# Binder edits against a DUF1311 domain-containing protein from Enterobacterales

Target sequence: MKKRLLLALTLTALQMSSHAGAAANCSLATSDNEMSACATGNKNQAEQALNKEYAAAKQRIGQAYRNDQALGKQYLDTLLNAQRGWLKYRDGQCELEAFLAEEGSSANRALINDCVARLDNDRISQLKGMPYQ

Starting minibinder: SREERDEAYRELFRRYHDYLKREFDRLVRENAGLKSPAFDGYVEKFRAVLAEAKARLDGGDVSPEVNEKIAFLLLHLEWILRAMEAIAAQ

Here is the predicted structure of the unmutated complex.
Amino acid sequence: MKKRLLLALTLTALQMSSHAGAAANCSLATSDNEMSACATGNKNQAEQALNKEYAAAKQRIGQAYRNDQALGKQYLDTLLNAQRGWLKYRDGQCELEAFLAEEGSSANRALINDCVARLDNDRISQLKGMPYQ
Amino acid sequence: SREERDEAYRELFRRYHDYLKREFDRLVRENAGLKSPAFDGYVEKFRAVLAEAKARLDGGDVSPEVNEKIAFLLLHLEWILRAMEAIAAQ
């Protein structure tokens, strides 16, 4: 449910937080260097959270199929293939989103890192729903 | 010329950044309890300004220095918009 909250906070003082793996509030950055560092930190945090959730999803699948290990293996093999394809999609998509910035520039890297963090968090949400049954 | 176009784009983004910051600061001061359509109105104005800024960048040939400053400005505006939308979603 969407809520309207008093905007007593400036963008620099947002108190909103989500669970582990949430992006730091990069709107508080005051320079290009701070923006670059914030995007990198968020990307690194999202990458760690993605790896953690992927491992957790594999454990849930193994437990859900403990009485049919052949089917469980098929599920895990399909997930591995899906994850590899998704990673290729993510990297290409983030290169496209950063295309407006010159390749090799700090802005290009910041745009890529911001995109990677965002897409990783979306994928984490999908992985949390596994296994589908 | 490229130099004239670079200057025009720097001025454009400076004006939009300054405008959005003044409006956001005013919004905070005047609407400490922003449970209102006024906040949605500011989000929509911010979104429109961001879209116009992106369109003007796409139409210009600018130096690498100006390109980098514009790209960081657009990223910063995007982060501000996401922060505003996160507040609205609570």

All structures and effects were computed, and nothing was measured in a laboratory.

## The central face of binder helix 3 and its surroundings

The first step, E68Q+L75N, was predicted to bind far more weakly than the starting design. In helix 3, Leu75 had packed against the target's Met35, Ala110, Leu111 and Asp114, while Glu68 only grazed target residues 105–107. The variant could not be placed reliably. A polar amide probably suited the largely hydrophobic patch poorly, though the edits were not separated.

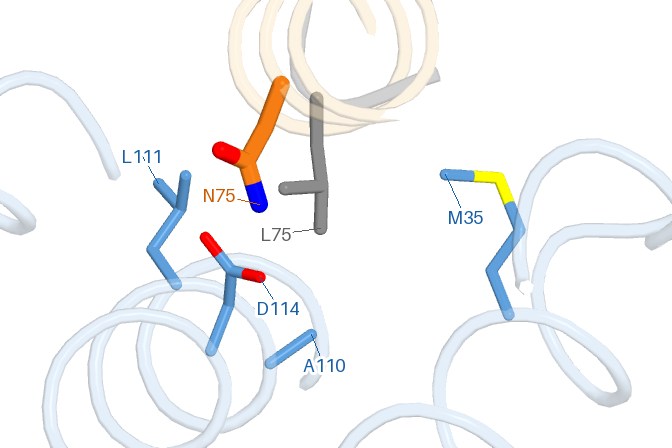
L75N laid onto the earlier pose near target Met35, Ala110, Leu111 and Asp114, with the old side chain gray, the new one orange and target residues blue. In every panel, a dashed line is a polar contact in that particular model; only those that persist from model to model count as bonds in the text.

F24L left predicted affinity essentially unchanged. Phe24, in helix 1, had rested on target Thr10, whereas leucine found no lasting partner and the pose shifted. That contact appeared dispensable.

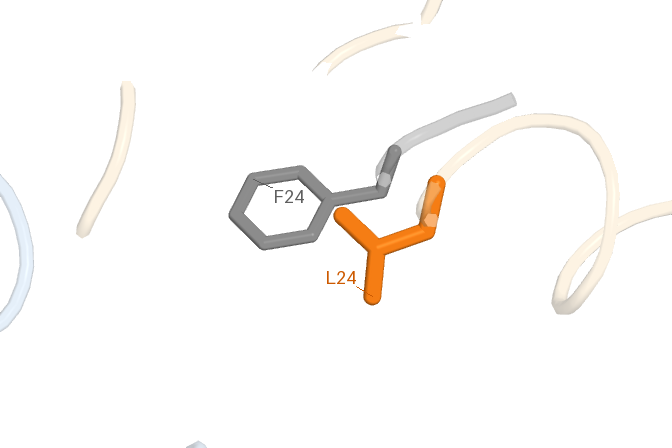
F24L, with no target residue close enough to draw.

With L34D+L75R, predicted affinity fell sharply, and no dependable pose emerged. Leu34, in a binder loop, had made no steady contact, so suspicion fell on position 75. Arginine might have paired with target Asp114, but its charge was probably unwelcome beside Met35 and Leu111.

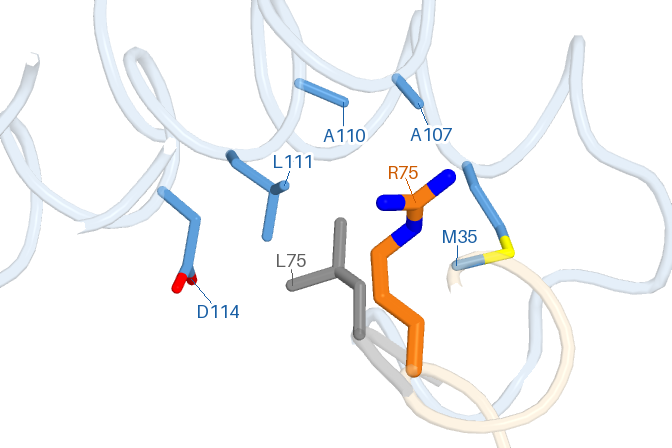
L75R laid onto the earlier pose near target Met35, Ala107, Ala110, Leu111 and Asp114.

H76Y was predicted to bind about as tightly as the start. His76, in helix 3, had packed on target Ser27 and Met35 and hydrogen-bonded to the Ser27 backbone. Tyrosine lost the bond but kept the packing in a shifted pose, suggesting that another flat ring could serve.

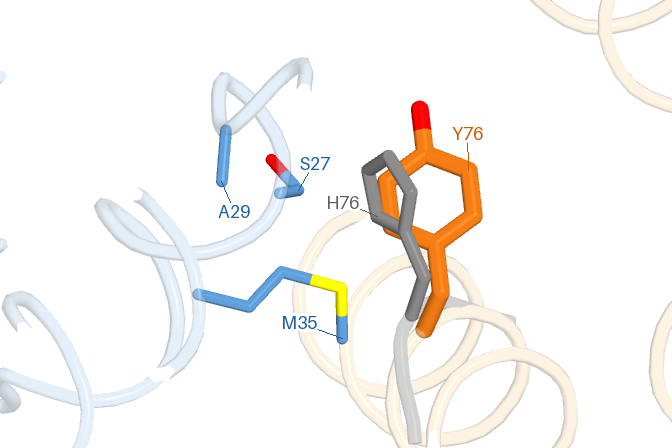
H76Y beside target Ser27, Ala29 and Met35.

K69F+L75D was expected to reduce affinity greatly, and its pose was uncertain. It removed Lys69's salt bridge with target Asp32 and put a carboxylate near target Asp114. Either could have hurt, but every polar replacement of Leu75 had now accompanied a steep predicted loss.

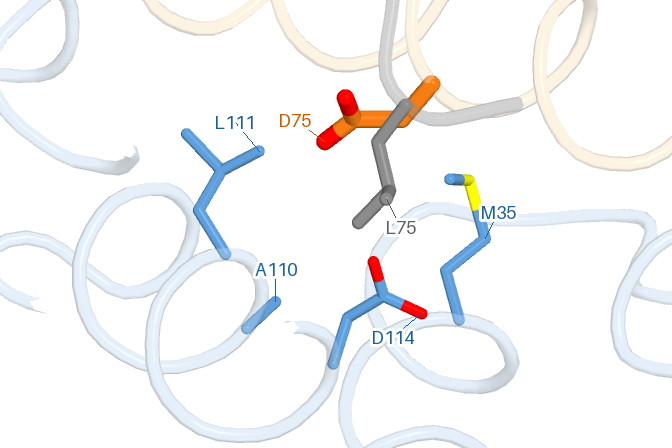
L75D laid onto the earlier pose near target Met35, Ala110, Leu111 and Asp114.

For V28I+M84R, predicted affinity held level. Val28, in helix 1, had touched target Leu9 and Thr10; as the pose moved, isoleucine met target Leu28 instead, perhaps trading one hydrophobic contact for another. Position 84 engaged the target with neither side chain.

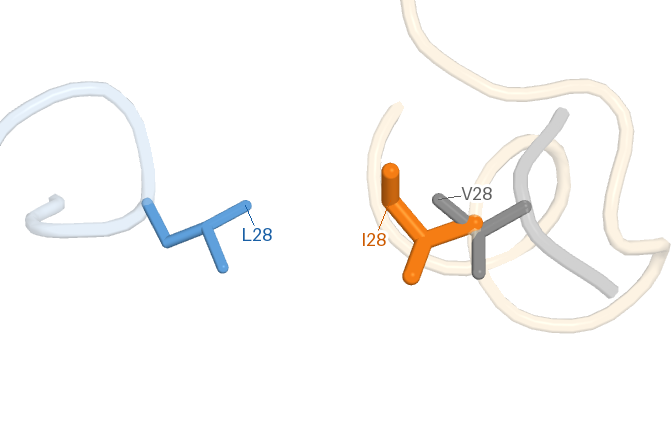
V28I beside target Leu28, with the old binder laid onto the new pose.

## The binder's loop and the ends of helix 3

L34Y made no appreciable difference to predicted affinity. Neither leucine nor tyrosine held a steady contact from this loop, which plausibly explained the tolerance.

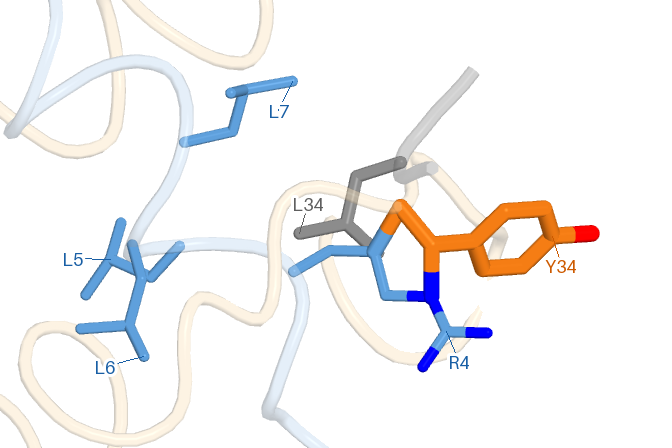
L34Y with target Arg4, Leu5, Leu6 and Leu7.

The P64A+W79L variant was likewise predicted to bind much as the start did. Trp79 had covered target Cys26, Ser27, Met35 and Ala39 and hydrogen-bonded to Asp114. The smaller leucine retained the Cys26, Ser27 and Met35 contacts, apparently enough here, while Ala64 only brushed target Glu102, on which proline had packed.

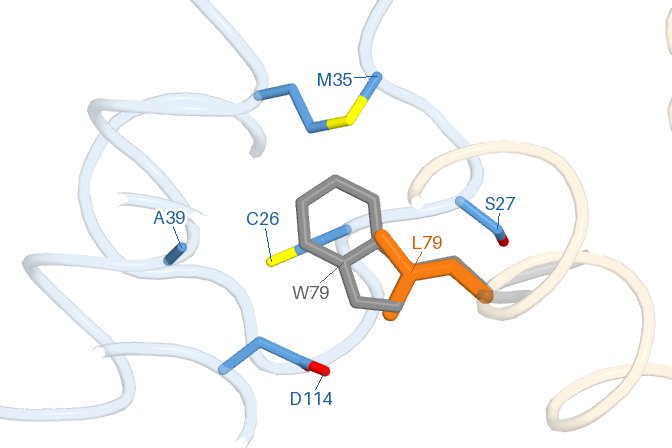
W79L among target Cys26, Ser27, Met35, Ala39 and Asp114.

S36N+P64A was expected neither to enhance nor to reduce affinity. Binder loop position 36 had no regular partner before or after, and Ala64 again loosened the contact with target Glu102. The starting sequence remained the best design so far.

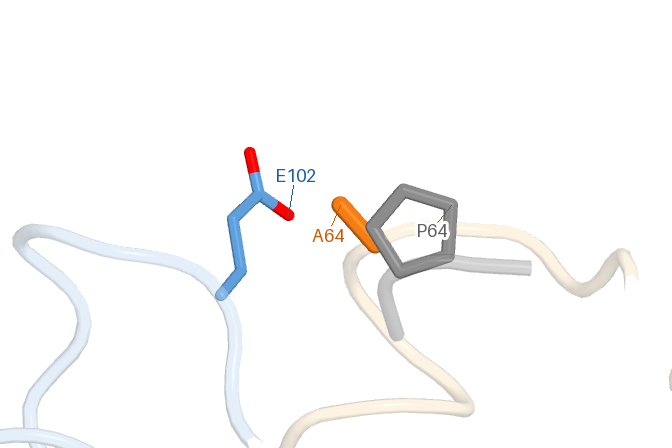
P64A beside target Glu102.

A83E was predicted to bind more tightly and became the best design so far. Ala83, late in helix 3, had packed on target Leu14; glutamate instead hydrogen-bonded to target Ser27, whose hydroxyl is a natural partner for a carboxylate. In the adjusted pose, binder Glu68 also bonded to the target's Ser106 backbone and Trp79 packed on Asp114, so the benefit may have extended beyond the new bond.

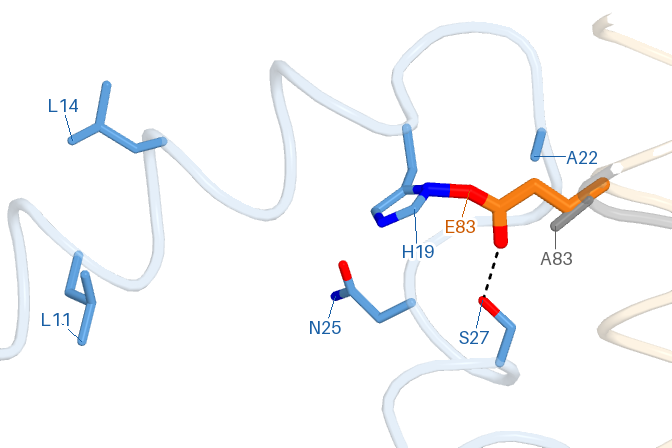
A83E with target Ser27, Asn25 and Leu14 among the surrounding residues.

Predicted affinity rose again with N67D+E83D, which was carried forward. The shorter Asp83 kept the bond to target Ser27, while Asp67 gave up asparagine's bonds to the backbone of target Leu100 and Glu102. The pose shifted, and helix 1 gained contacts with that target loop: Arg5 formed a salt bridge with Glu102, and Tyr9 packed on Ala101 and Glu102. This may have outweighed the loss, but neither edit could be credited alone.

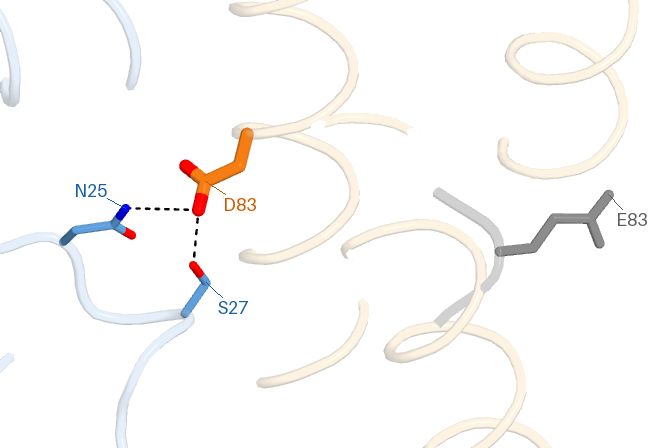
E83D near target Asn25 and Ser27, with the old binder laid onto the new pose.

F13L+D83E, made on this new design, left predicted affinity about where it was. Leucine preserved Phe13's packing from helix 1 onto target Leu100, while Glu83 lay against target Asn25 instead of bonding to Ser27. Binder Arg5 also lost its salt bridge, so neither polar contact seemed indispensable.

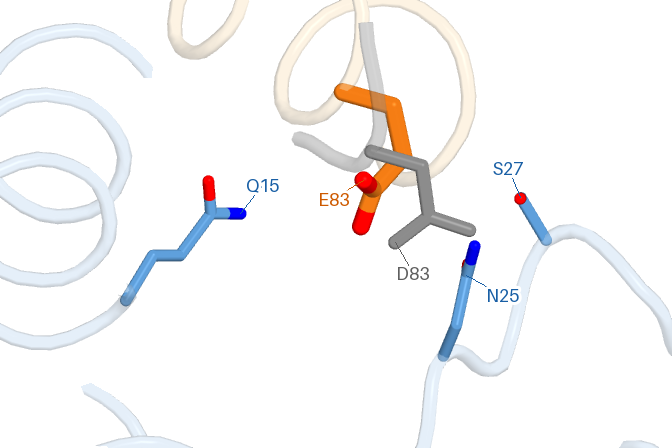
D83E near target Gln15, Asn25 and Ser27.

## Binder helix 1 and the aromatic contacts

R2Q+D83E was predicted to bind much more weakly than the best design so far. Glutamine abolished the salt bridge from Arg2, in helix 1, to target Glu102, and Glu83 scarcely reached target Asn25 and Ser27. The binder adopted a different pose, perhaps because both ends of the interface had loosened.

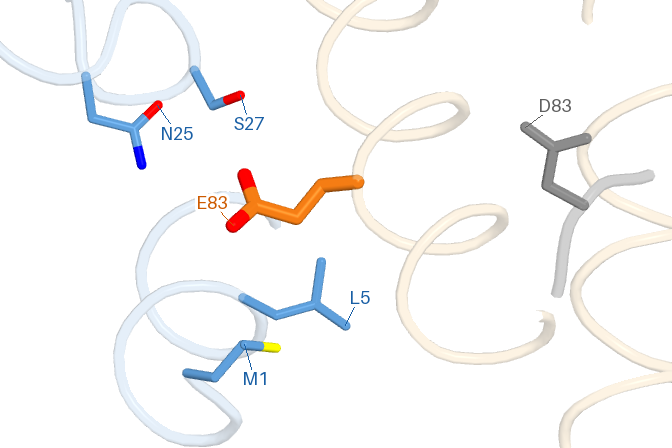
D83E with target Met1, Leu5, Asn25 and Ser27, the old binder laid onto the new pose.

A large fall in predicted affinity followed Y16F+H76T. Phenylalanine maintained Tyr16's packing from helix 1 onto target Leu100, but Thr76 lost histidine's contacts with target Ser27 and only skimmed Met35. The short side chain was the likelier cause, since it could not fill the space of a ring.

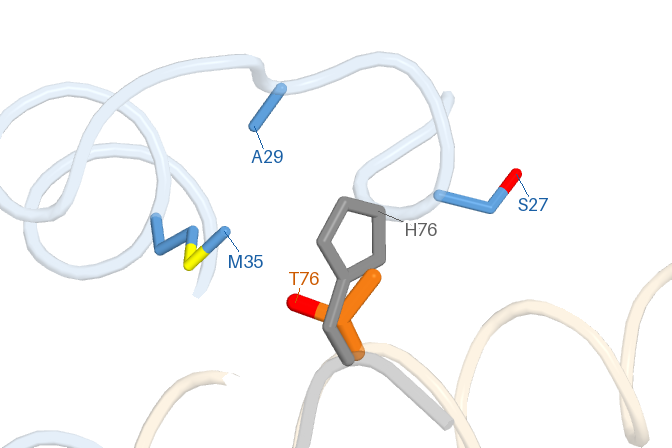
H76T beside target Ser27, Ala29 and Met35.

Y42S+H76W was also expected to reduce affinity severely. Tyr42, in helix 2, had hydrogen-bonded to target Asn25 and Ser27, and serine kept neither bond. Trp76 retained the bond to the Ser27 backbone and the packing on Met35, but no longer packed on Ser27. The pose moved, and Arg5 and Tyr9 lost contacts with target Glu102. Lost bonds or added bulk could each have been responsible.

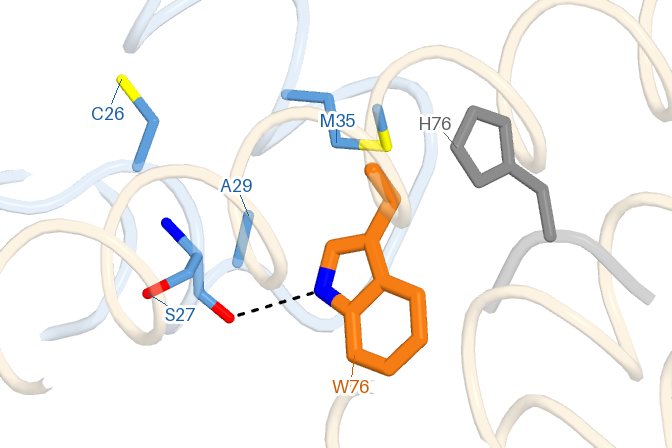
H76W near target Cys26, Ser27, Ala29 and Met35, with the old binder laid onto the new pose.

Predicted affinity dropped steeply for F13W+R82Y. The larger Trp13 no longer packed on target Leu100. In helix 3, Tyr82 lost arginine's salt bridge with target Asp114, and relief from the like charge of target Arg118 evidently did not compensate. Arg5 and Tyr9 again lost contacts, and the share of each edit remained unresolved.

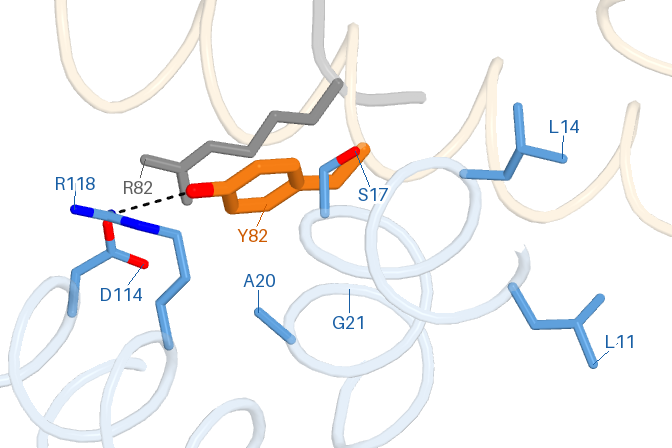
R82Y with target Asp114 and Arg118 among the surrounding residues.

F72Y was predicted to bind no more tightly or weakly. Tyrosine kept Phe72's packing from helix 3 onto target Asp32, Met35, Ser106 and Ala107, added Ala110, and hydrogen-bonded to the side chain and backbone of Ser106. The extra contacts brought no predicted gain, possibly because burying a hydroxyl costs its bonds to water.

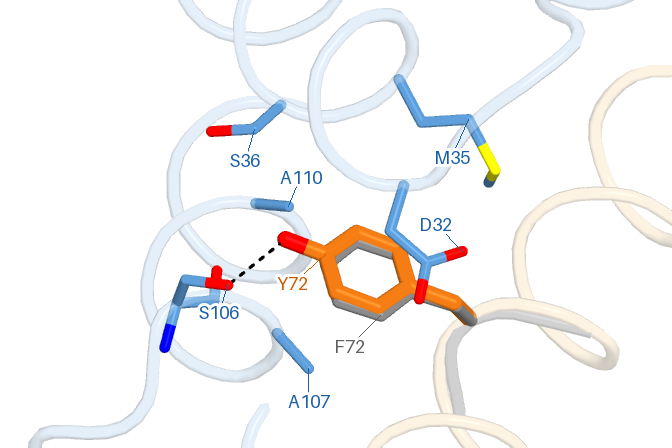
F72Y among target Asp32, Met35, Ser36, Ser106, Ala107 and Ala110.

R2Q alone was expected to reduce affinity, though less than when paired with D83E. The neutral glutamine lost the salt bridge to target Glu102, and in the shifted pose Arg5 and Tyr9 lost their contacts with that residue too. Arg2 therefore seemed to help hold helix 1 against the acidic loop.

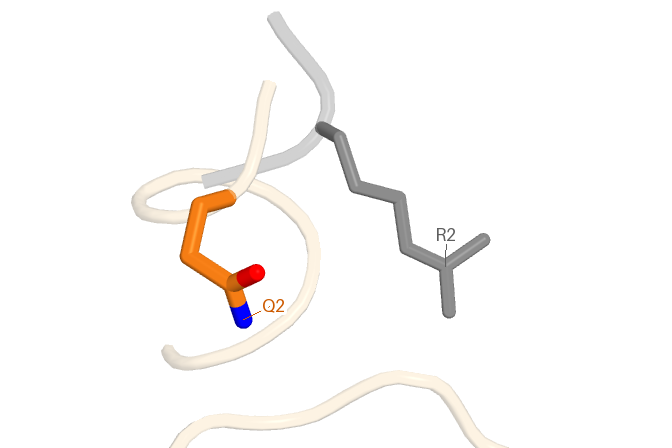
R2Q, with no target residue close enough to draw.

## What the predictions favored

The best design overall carried N67D+A83D relative to the start and was predicted to bind far more tightly, with a confidently modelled interface.

Final sequence: SREERDEAYRELFRRYHDYLKREFDRLVRENAGLKSPAFDGYVEKFRAVLAEAKARLDGGDVSPEVDEKIAFLLLHLEWILRDMEAIAAQ

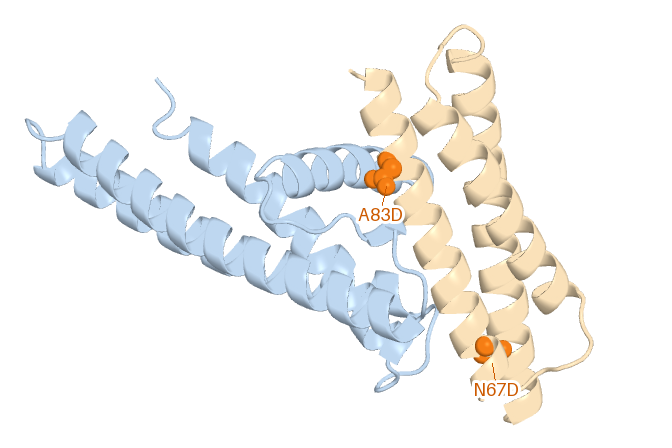
The final complex, with the target pale blue, the binder pale orange and side chains that differ from the start as orange spheres.

The predictions favored a hydrophobic face on binder helix 3 around target Met35: leucine at 75, phenylalanine or tyrosine at 72, histidine or tyrosine at 76, and tryptophan or leucine at 79. Around it, they favored an acidic residue at 83 near target Ser27, and keeping Tyr42 for Asn25 and Ser27, Lys69 for Asp32 and Arg82 for Asp114, although these last three were changed only in pairs. Against target loop 100–102, they favored a positive charge at binder position 2 and phenylalanine or leucine at 13, with Arg5, Tyr9 and Tyr16 completing a contact that grew when Asp67 and Asp83 arrived together.

The clearest change to avoid was neutralizing Arg2. On the evidence of paired edits, the predictions also disfavored polar or charged residues at 75, threonine or tryptophan at 76, and tryptophan at 13.